# Shaping a nanobody against a Methylococcaceae plasmid stabilization protein

The target, a plasmid stabilization system protein or one domain of it: MKFYFHPQAREELEQAIQFYKSQQAGLEKRFLEAVDDAITRVCRNPLIYRKIDESARKCRLLHFPYAVIFRLASEQIEIVAIMHIRRQPDYWKNRK

The starting nanobody: QVQLQESGGGLVQAGGSLRLSCAASGRTDNIRGMGWYRQAPGKERELVATIFLPDFELYADSVRGRFTIARDNAKNTVYLQMNSLNPEDTAVYYCNAVSRGKEPGSSIDYWGQGTQVTVSS

Computed backbone of the complex, before any changes:
């Protein structure tokens, strides 16, 4: 199944990548690999992830304190947020 | 299980351009990302650019705006267009492929043999 990023989710991914890059060289690549793994799992079996509101679902990253927030849109997956698990759980709710 | 074939290295004058390519073969269906690292003499290998997800590109700060990575998924090939080269770009450039590992969330790195890029002043 195809996917795309909401612009604000892409910004969050880029911000998290810069953060991990500043912490340790190479850590940003490991984070990106974890994001890719989560999106791959979502794209293969999106419906196994329970809804957390009317349309959005959540998939946790392995090894990092982030989750992918996503919606099914037609035959595509919209990545709504790359959310740090300690943020307010619904801050992304108004993203289109 | 993944073999990487690099090409396109060589000698170029400062300000010039070069295009590297790397074709993956073998068990390519598990490849999640492809990219380029480089190693100059006496330095550690560093990330240059990588492409994960169909359209997410990550660049080293030193090459941002000058280098462009692209992937042809039908050919399992990644390209690095290098523009505005300077002598500090002189290094062995290694193709990297990241494959899904055996454990959930794990990955395996595969490496090419390296191709020399030399930028003369």
């Amino acid at each position: 199944m195809k996917f795309y990023f909401h612009p604000q989710a892409r910004e969050e991914l880029e911000q998290a990548i810069q953060f991990y890059k500043s912490q340790q060289a190479g850590l940003e690549k490991r984070f990106l690999e974890a994001v890719d793994d989560a999106i791959t799992r979502v794209c293969r079996n999106p419906l196994i992830y329970r809804k957390i509101d009317e349309s959005a679902r959540k998939c946790r990253l392995l090894h990092f304190p982030y989750a992918v927030i996503f919606r099914l849109a037609s035959e595509q997956i919209e990545i709504v947020a790359i959310m740090h698990i300690r943020r307010q759980p619904d801050y992304w709710k108004n993203r289109k | 299980q993944v073999q990487l074939q690099e090409s396109g290295g060589g000698l170029v004058q400062a300000g010039g351009s070069l295009r590297l390519s790397c074709a993956a073969s073998g068990r390519t269906d598990n490849i999640r990302g492809m990219g380029w690292y480089r190693q100059a003499p006496g330095k550690e290998r560093e990330l240059v650019a990588t492409i994960f997800l169909p359209d997410f590109e990550l660049y080293a700060d030193s090459v941002r705006g000058r280098f462009t990575i692209a992937r042809d998924n039908a050919k399992n090939t990644v390209y690095l267009q290098m523009n505005s080269l300077n002598p500090e770009d002189t290094a062995v450039y290694y193709c990297n492929a990241v494959s899904r590992g055996k454990e959930p969330g794990s990955s395996i790195d595969y490496w090419g043999q390296g191709t020399q890029v030399t930028v003369s002043s």

The site combines a target strand, F3 to F5, with helical surfaces where hydrophobic L13, I17, L32 and I39 lie among charged residues such as R10, K29, E33 and D36. The nanobody meets it mainly through its CDR2 and CDR3 loops. Numbering runs sequentially along each chain, not by an antibody scheme.

Every structure and outcome here comes from computational prediction, not from an assay. Each variant is built on, and compared with, the parent, meaning the best design so far. Substitutions are always in the binder.

## CDR2 and CDR3 across the site

What happens when D55F in CDR2 is paired with D109R in CDR3?

The pair brings a large predicted loss. In the parent, D55 forms a salt bridge and a backbone hydrogen bond with target R10, while D109 pairs with target K29. With both acids gone, the variant cannot be placed reliably, and neither substitution can be blamed alone.

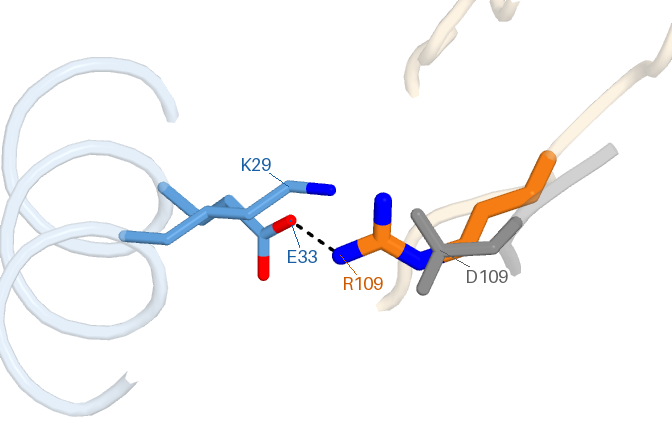
D109R near target K29 and E33, with the old side chain gray, the new one orange and target residues blue. Dashes in these pictures mark polar contacts in a single prediction; the text follows the consensus of the predictions, so the two can differ.

How does P54M in CDR2 fare?

Predicted binding stays about the same. Proline touches only target F3, whereas methionine also reaches L32, V35, D36 and I39. The wider contact brings no evident benefit, and the parent stays.

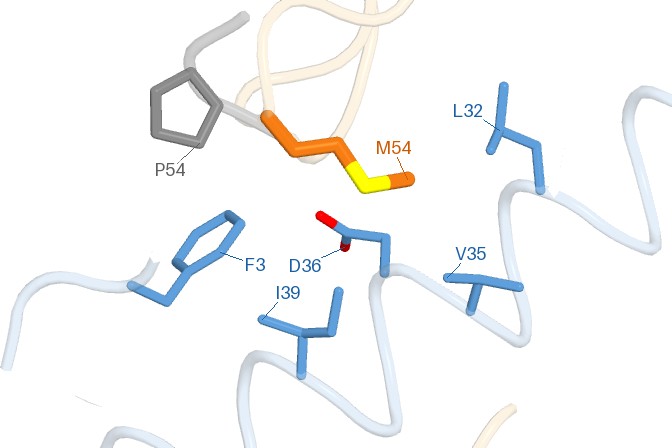
P54M beside target F3, L32, V35, D36 and I39.

What follows from D55Y together with N96A in CDR3?

The modelled interaction gets much weaker, and no dependable binding arrangement emerges. Tyrosine cannot form the salt bridge to target R10, nor alanine the side-chain hydrogen bond to target K29. Either loss could contribute.

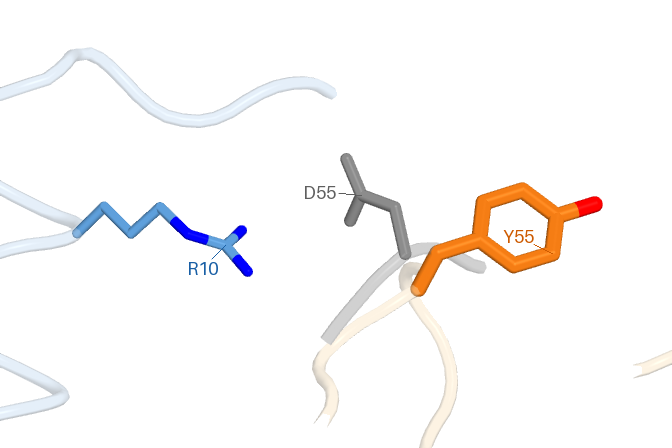
D55Y near target R10, laid onto the parent's pose.

What does L58E do in CDR2?

It is expected to hurt badly. Leucine rests against target I17 and L32, and burying a charge there is probably costly, although the variant's own placement is too uncertain to show this.

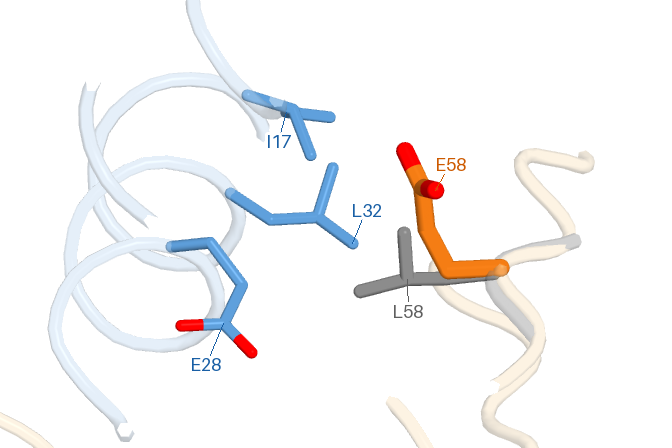
L58E overlaid on the parent's pose, with target I17, E28 and L32.

And the neighbouring substitutions E57D and L58Y?

Together they give a poorer predicted binder. D57 gains a salt bridge to target R10, while tyrosine keeps target I17 and hydrogen-bonds to Q18 but leaves L32. Binder N96 also loses its bond to target K29. The new polar contacts apparently fail to repay these losses.

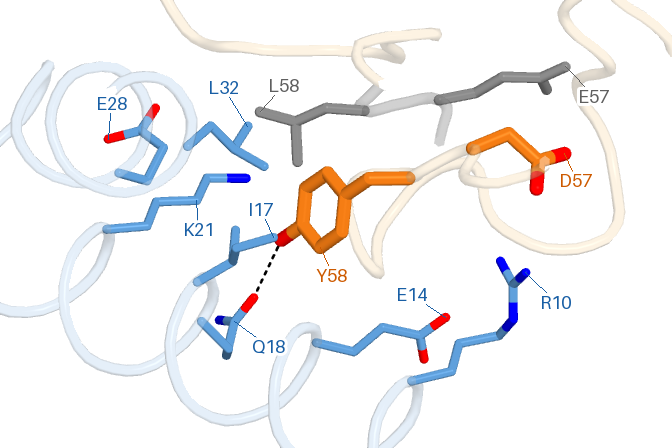
E57D and L58Y with target R10, I17, Q18 and L32.

What comes of P54E combined with V98L in CDR3?

The prediction hardly moves. Glutamate only grazes target F3, and leucine lies against target E33 as valine does. Binder R100 gains contact with target T40 while N96 loses its hydrogen bond, so small effects may cancel.

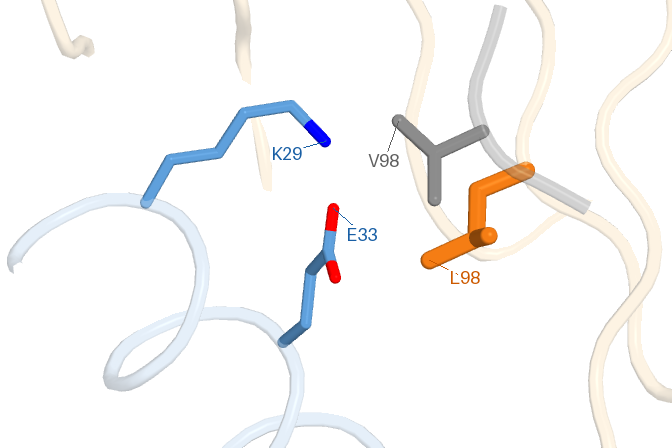
V98L beside target K29 and E33.

## CDR2 against the helices

How does the design respond to F56V?

This is a predicted gain, and the variant becomes the parent. Phenylalanine spans target R10, L13, E14, I17 and L32, whereas valine keeps only hydrophobic L13 and L32. Meanwhile binder L58 adds target E28 and K29, and binder R32 in CDR1 meets target E33. The smaller side chain may let the surrounding residues settle closer.

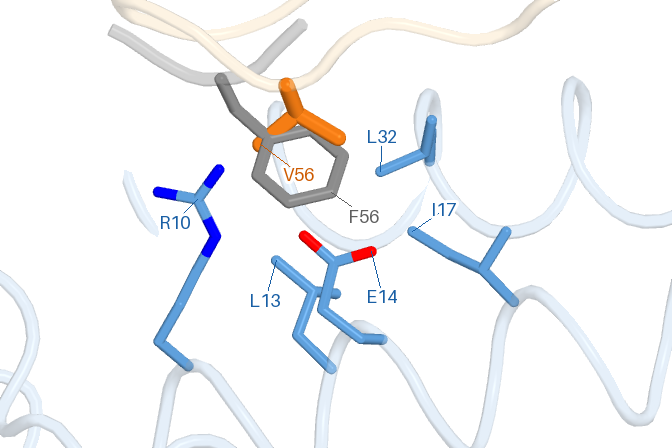
F56V among target R10, L13, E14, I17 and L32.

What if F52L and V56M are then made together?

The modelled interaction is essentially unchanged, and neither is kept. Leucine retains target L32 and E33 but gives up K29, which binder L47 and T50 now touch. Methionine covers the same residues as valine. Preserved hydrophobic packing may explain the tolerance, despite lost hydrogen bonds from binder D55 and S107.

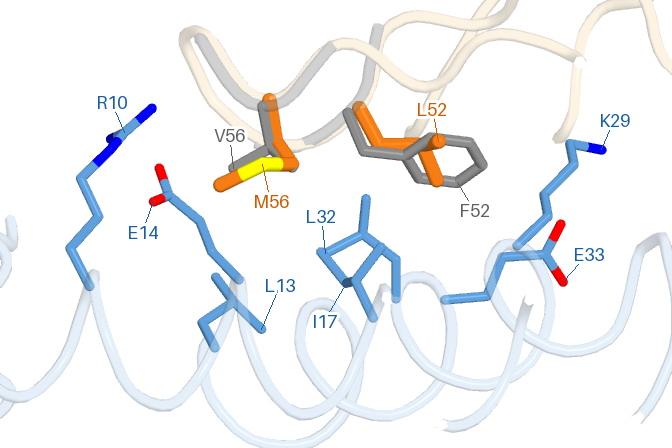
F52L and V56M with target L13, K29, L32 and E33.

## CDR3 and the charged surface

What is the effect of S107L?

It is predicted to weaken binding. Serine hydrogen-bonds to target E33, while leucine can only lean against it. Salt bridges from binder R32 to target D37 and binder R100 to target D36 also vanish, suggesting that the bulkier residue disturbs a wider polar network.

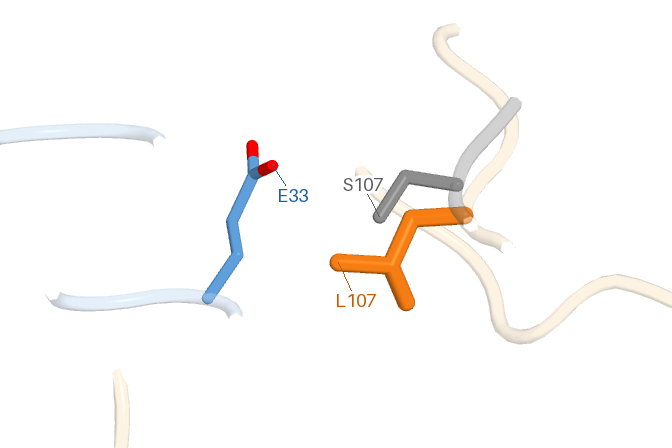
S107L next to target E33.

How about D109L, further along the loop?

A large predicted loss results. The salt bridge to target K29 goes, leucine finds no lasting partner, and binder V98 slips off target E33. A nonpolar side chain seems to offer this charged patch nothing.

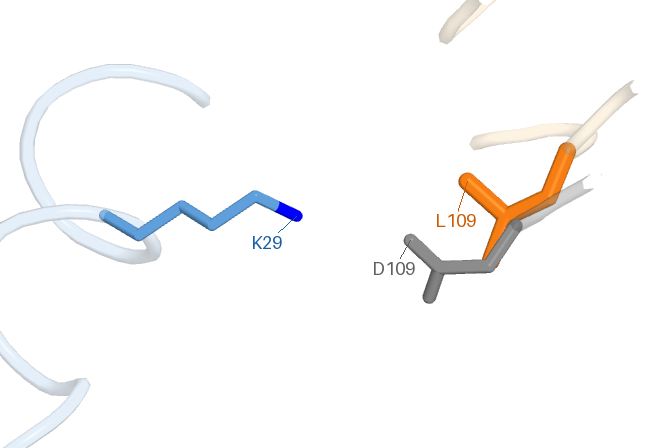
D109L with target K29.

## CDR2 where strand meets helix

What does the isomer swap L53I do?

The modelled interaction gets weaker. Leucine nestles among target F3, F5, D36 and I39, but isoleucine merely brushes F3 and D36, and binder R32 and D55 each lose a salt bridge. Branching next to the backbone probably fits this recess less well.

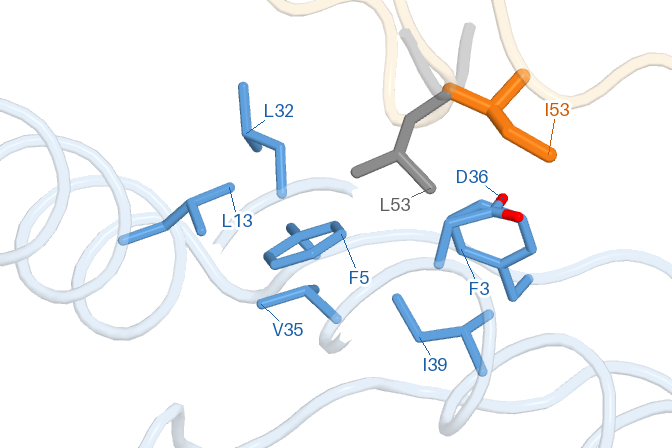
L53I amid target F3, F5, D36 and I39.

Where does P54I leave the design?

It is a poorer predicted binder. Isoleucine adds target V35, D36 and I39 to proline's contact with F3. However, binder L53 loses target F5 and D36, and D55 loses its backbone bond to target R10. The new side chain may be crowding its neighbours.

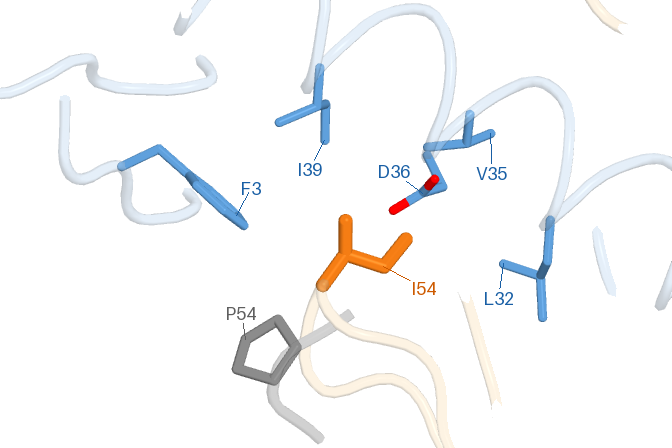
P54I against target F3, V35, D36 and I39.

How do L53M and D55E perform together?

They are expected to hurt. Of leucine's partners, methionine holds only target F3. Glutamate keeps the backbone bond to target R10 but not the salt bridge, despite having aspartate's charge. Shape and reach may matter at either position.

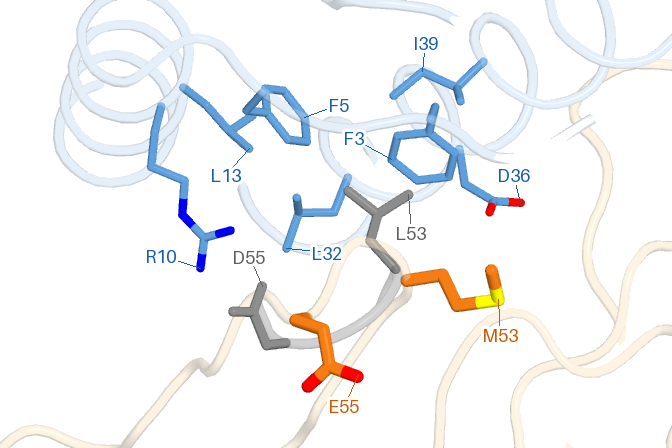
L53M and D55E with target F3, F5, R10, D36 and I39.

What happens with P54R?

It is predicted to strengthen binding and is carried forward. Arginine touches target F3 as proline does, and also hydrogen-bonds to its backbone. Binder R32 gains packing against target D37, though L53 leaves target F5. The bond to the strand, absent with methionine, glutamate and isoleucine here, plausibly explains the gain.

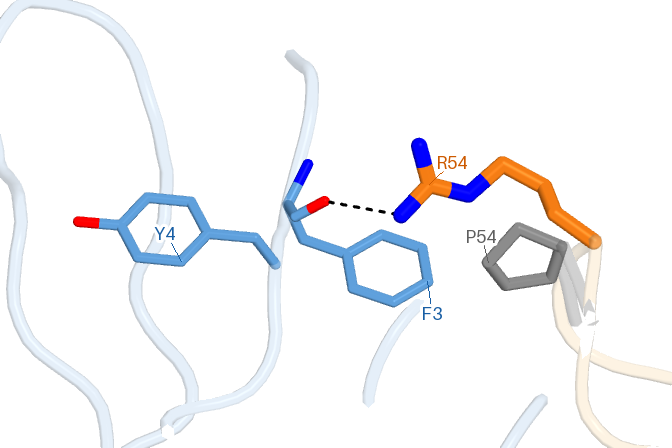
P54R alongside target F3 and Y4.

What do F52M and R54K do in combination?

The modelled interaction gets stronger, making this variant the parent. Methionine keeps target L32 and E33 and trades K29 for D36, while lysine preserves arginine's hold on target F3. Binder L53 gains target V35, and N96 hydrogen-bonds to target K29. A flexible residue at 52 may ease the fit, but the credit belongs to the pair.

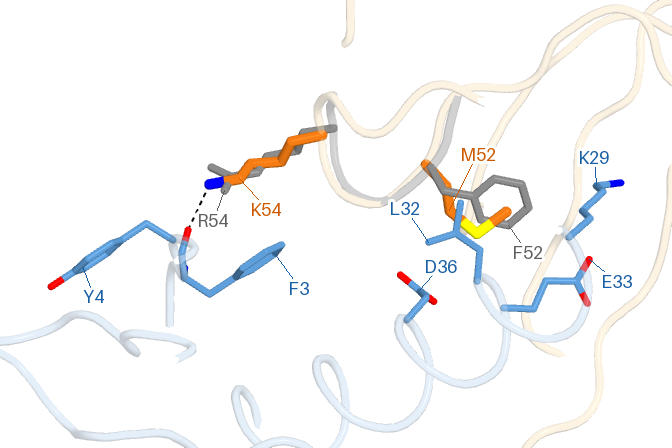
F52M and R54K with target F3, K29, L32, E33 and D36.

## Both loops along the helical face

What is the result of D55E with V56M?

It is a predicted loss. Glutamate scarcely reaches target R10, giving up both of aspartate's bonds, and methionine keeps target L13 but not L32. Binder L53 also leaves target F3, so the longer side chains may be displacing the loop.

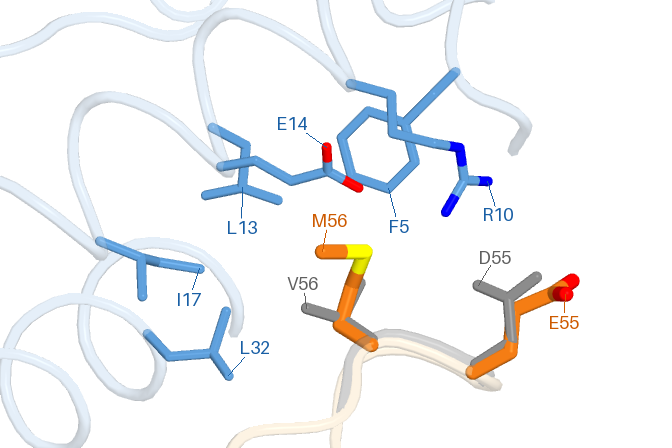
D55E and V56M near target R10, L13 and L32.

How do V56L and L58I compare with the parent?

Predicted binding weakens. L56 meets the same residues as valine, but I58 keeps only target I17 and L32, dropping E28 and K29. Binder L53 loses target F3, and D55 its backbone bond to target R10. Hydrophobic character alone appears insufficient to preserve the fit.

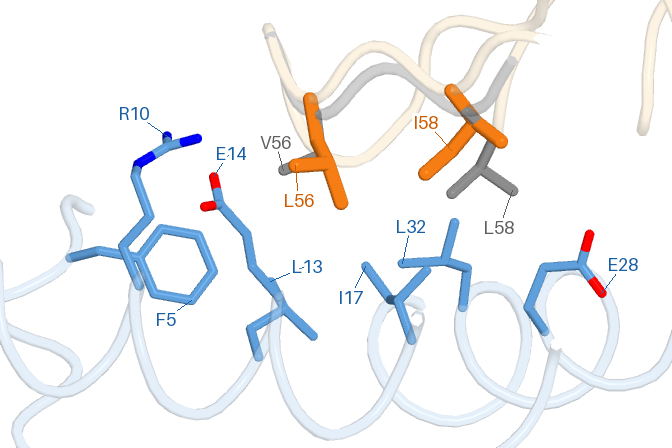
V56L and L58I with target L13, I17, E28 and L32.

What does D109R do on its own?

Predicted binding is about level, and the parent keeps its aspartate. Arginine gives up the salt bridge to target K29 and sits near the positive K29 and R30, but it pairs with target E33, which loses its bond to binder S107. Finding a new charged partner may be what separates arginine from leucine here.

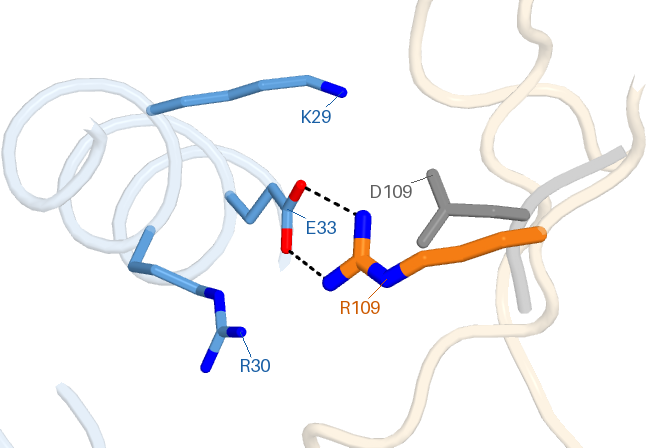
D109R among target K29, R30 and E33.

What does M52H change in CDR2?

It makes a far poorer predicted binder. Histidine keeps target L32 and touches K29 but leaves E33 and D36, and binder S107 loses its bond to target E33. Since phenylalanine and leucine are tolerated in earlier designs, polarity beside L32 is a likelier cause than ring shape.

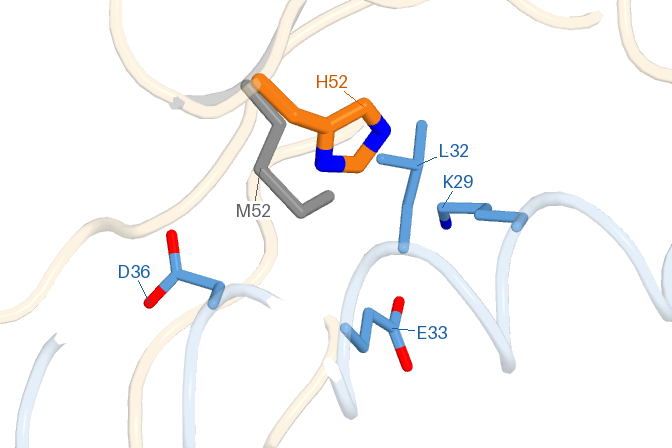
M52H beside target K29, L32, E33 and D36.

## What this target wants from a binder

The best design carries F52M, P54K and F56V and is a far better predicted binder than the start: QVQLQESGGGLVQAGGSLRLSCAASGRTDNIRGMGWYRQAPGKERELVATIMLKDVELYADSVRGRFTIARDNAKNTVYLQMNSLNPEDTAVYYCNAVSRGKEPGSSIDYWGQGTQVTVSS

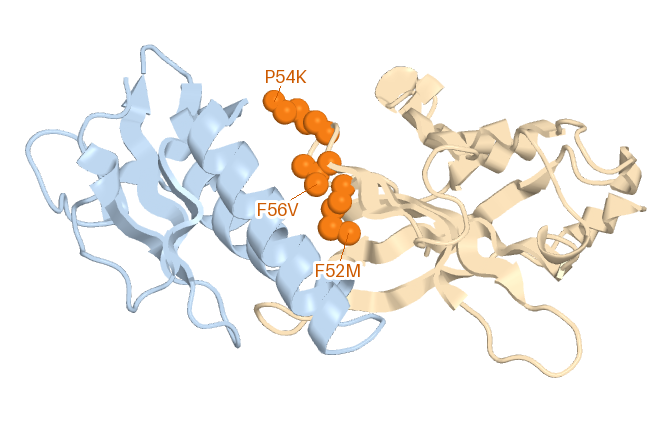
The final complex, with the target pale blue, the binder pale orange and side chains that differ from the start as orange spheres.

The predictions favor a closely fitted hydrophobic CDR2 around target L32: methionine or another nonpolar residue at 52, leucine at 53 and 58, and compact valine at 56. At 54 they favor lysine or arginine, which can hydrogen-bond to the backbone of target F3.

Around this core they favor matched polar partners: aspartate at 55 for target R10, serine at 107 for target E33, and a charged residue at 109, either aspartate for target K29 or arginine for E33. Every variant replacing D55 fares worse, though each also carries another substitution. In the final model, binder R32 pairs with target D36 and D37, binder D61 pairs with target K21, and binder Y37 and N96 hydrogen-bond to target K29.

The predictions argue against histidine at 52, glutamate at 58, isoleucine at 53 or 54, and leucine at 107 or 109. A side chain that touches more of the target is not necessarily expected to help, especially when its neighbours lose their own contacts.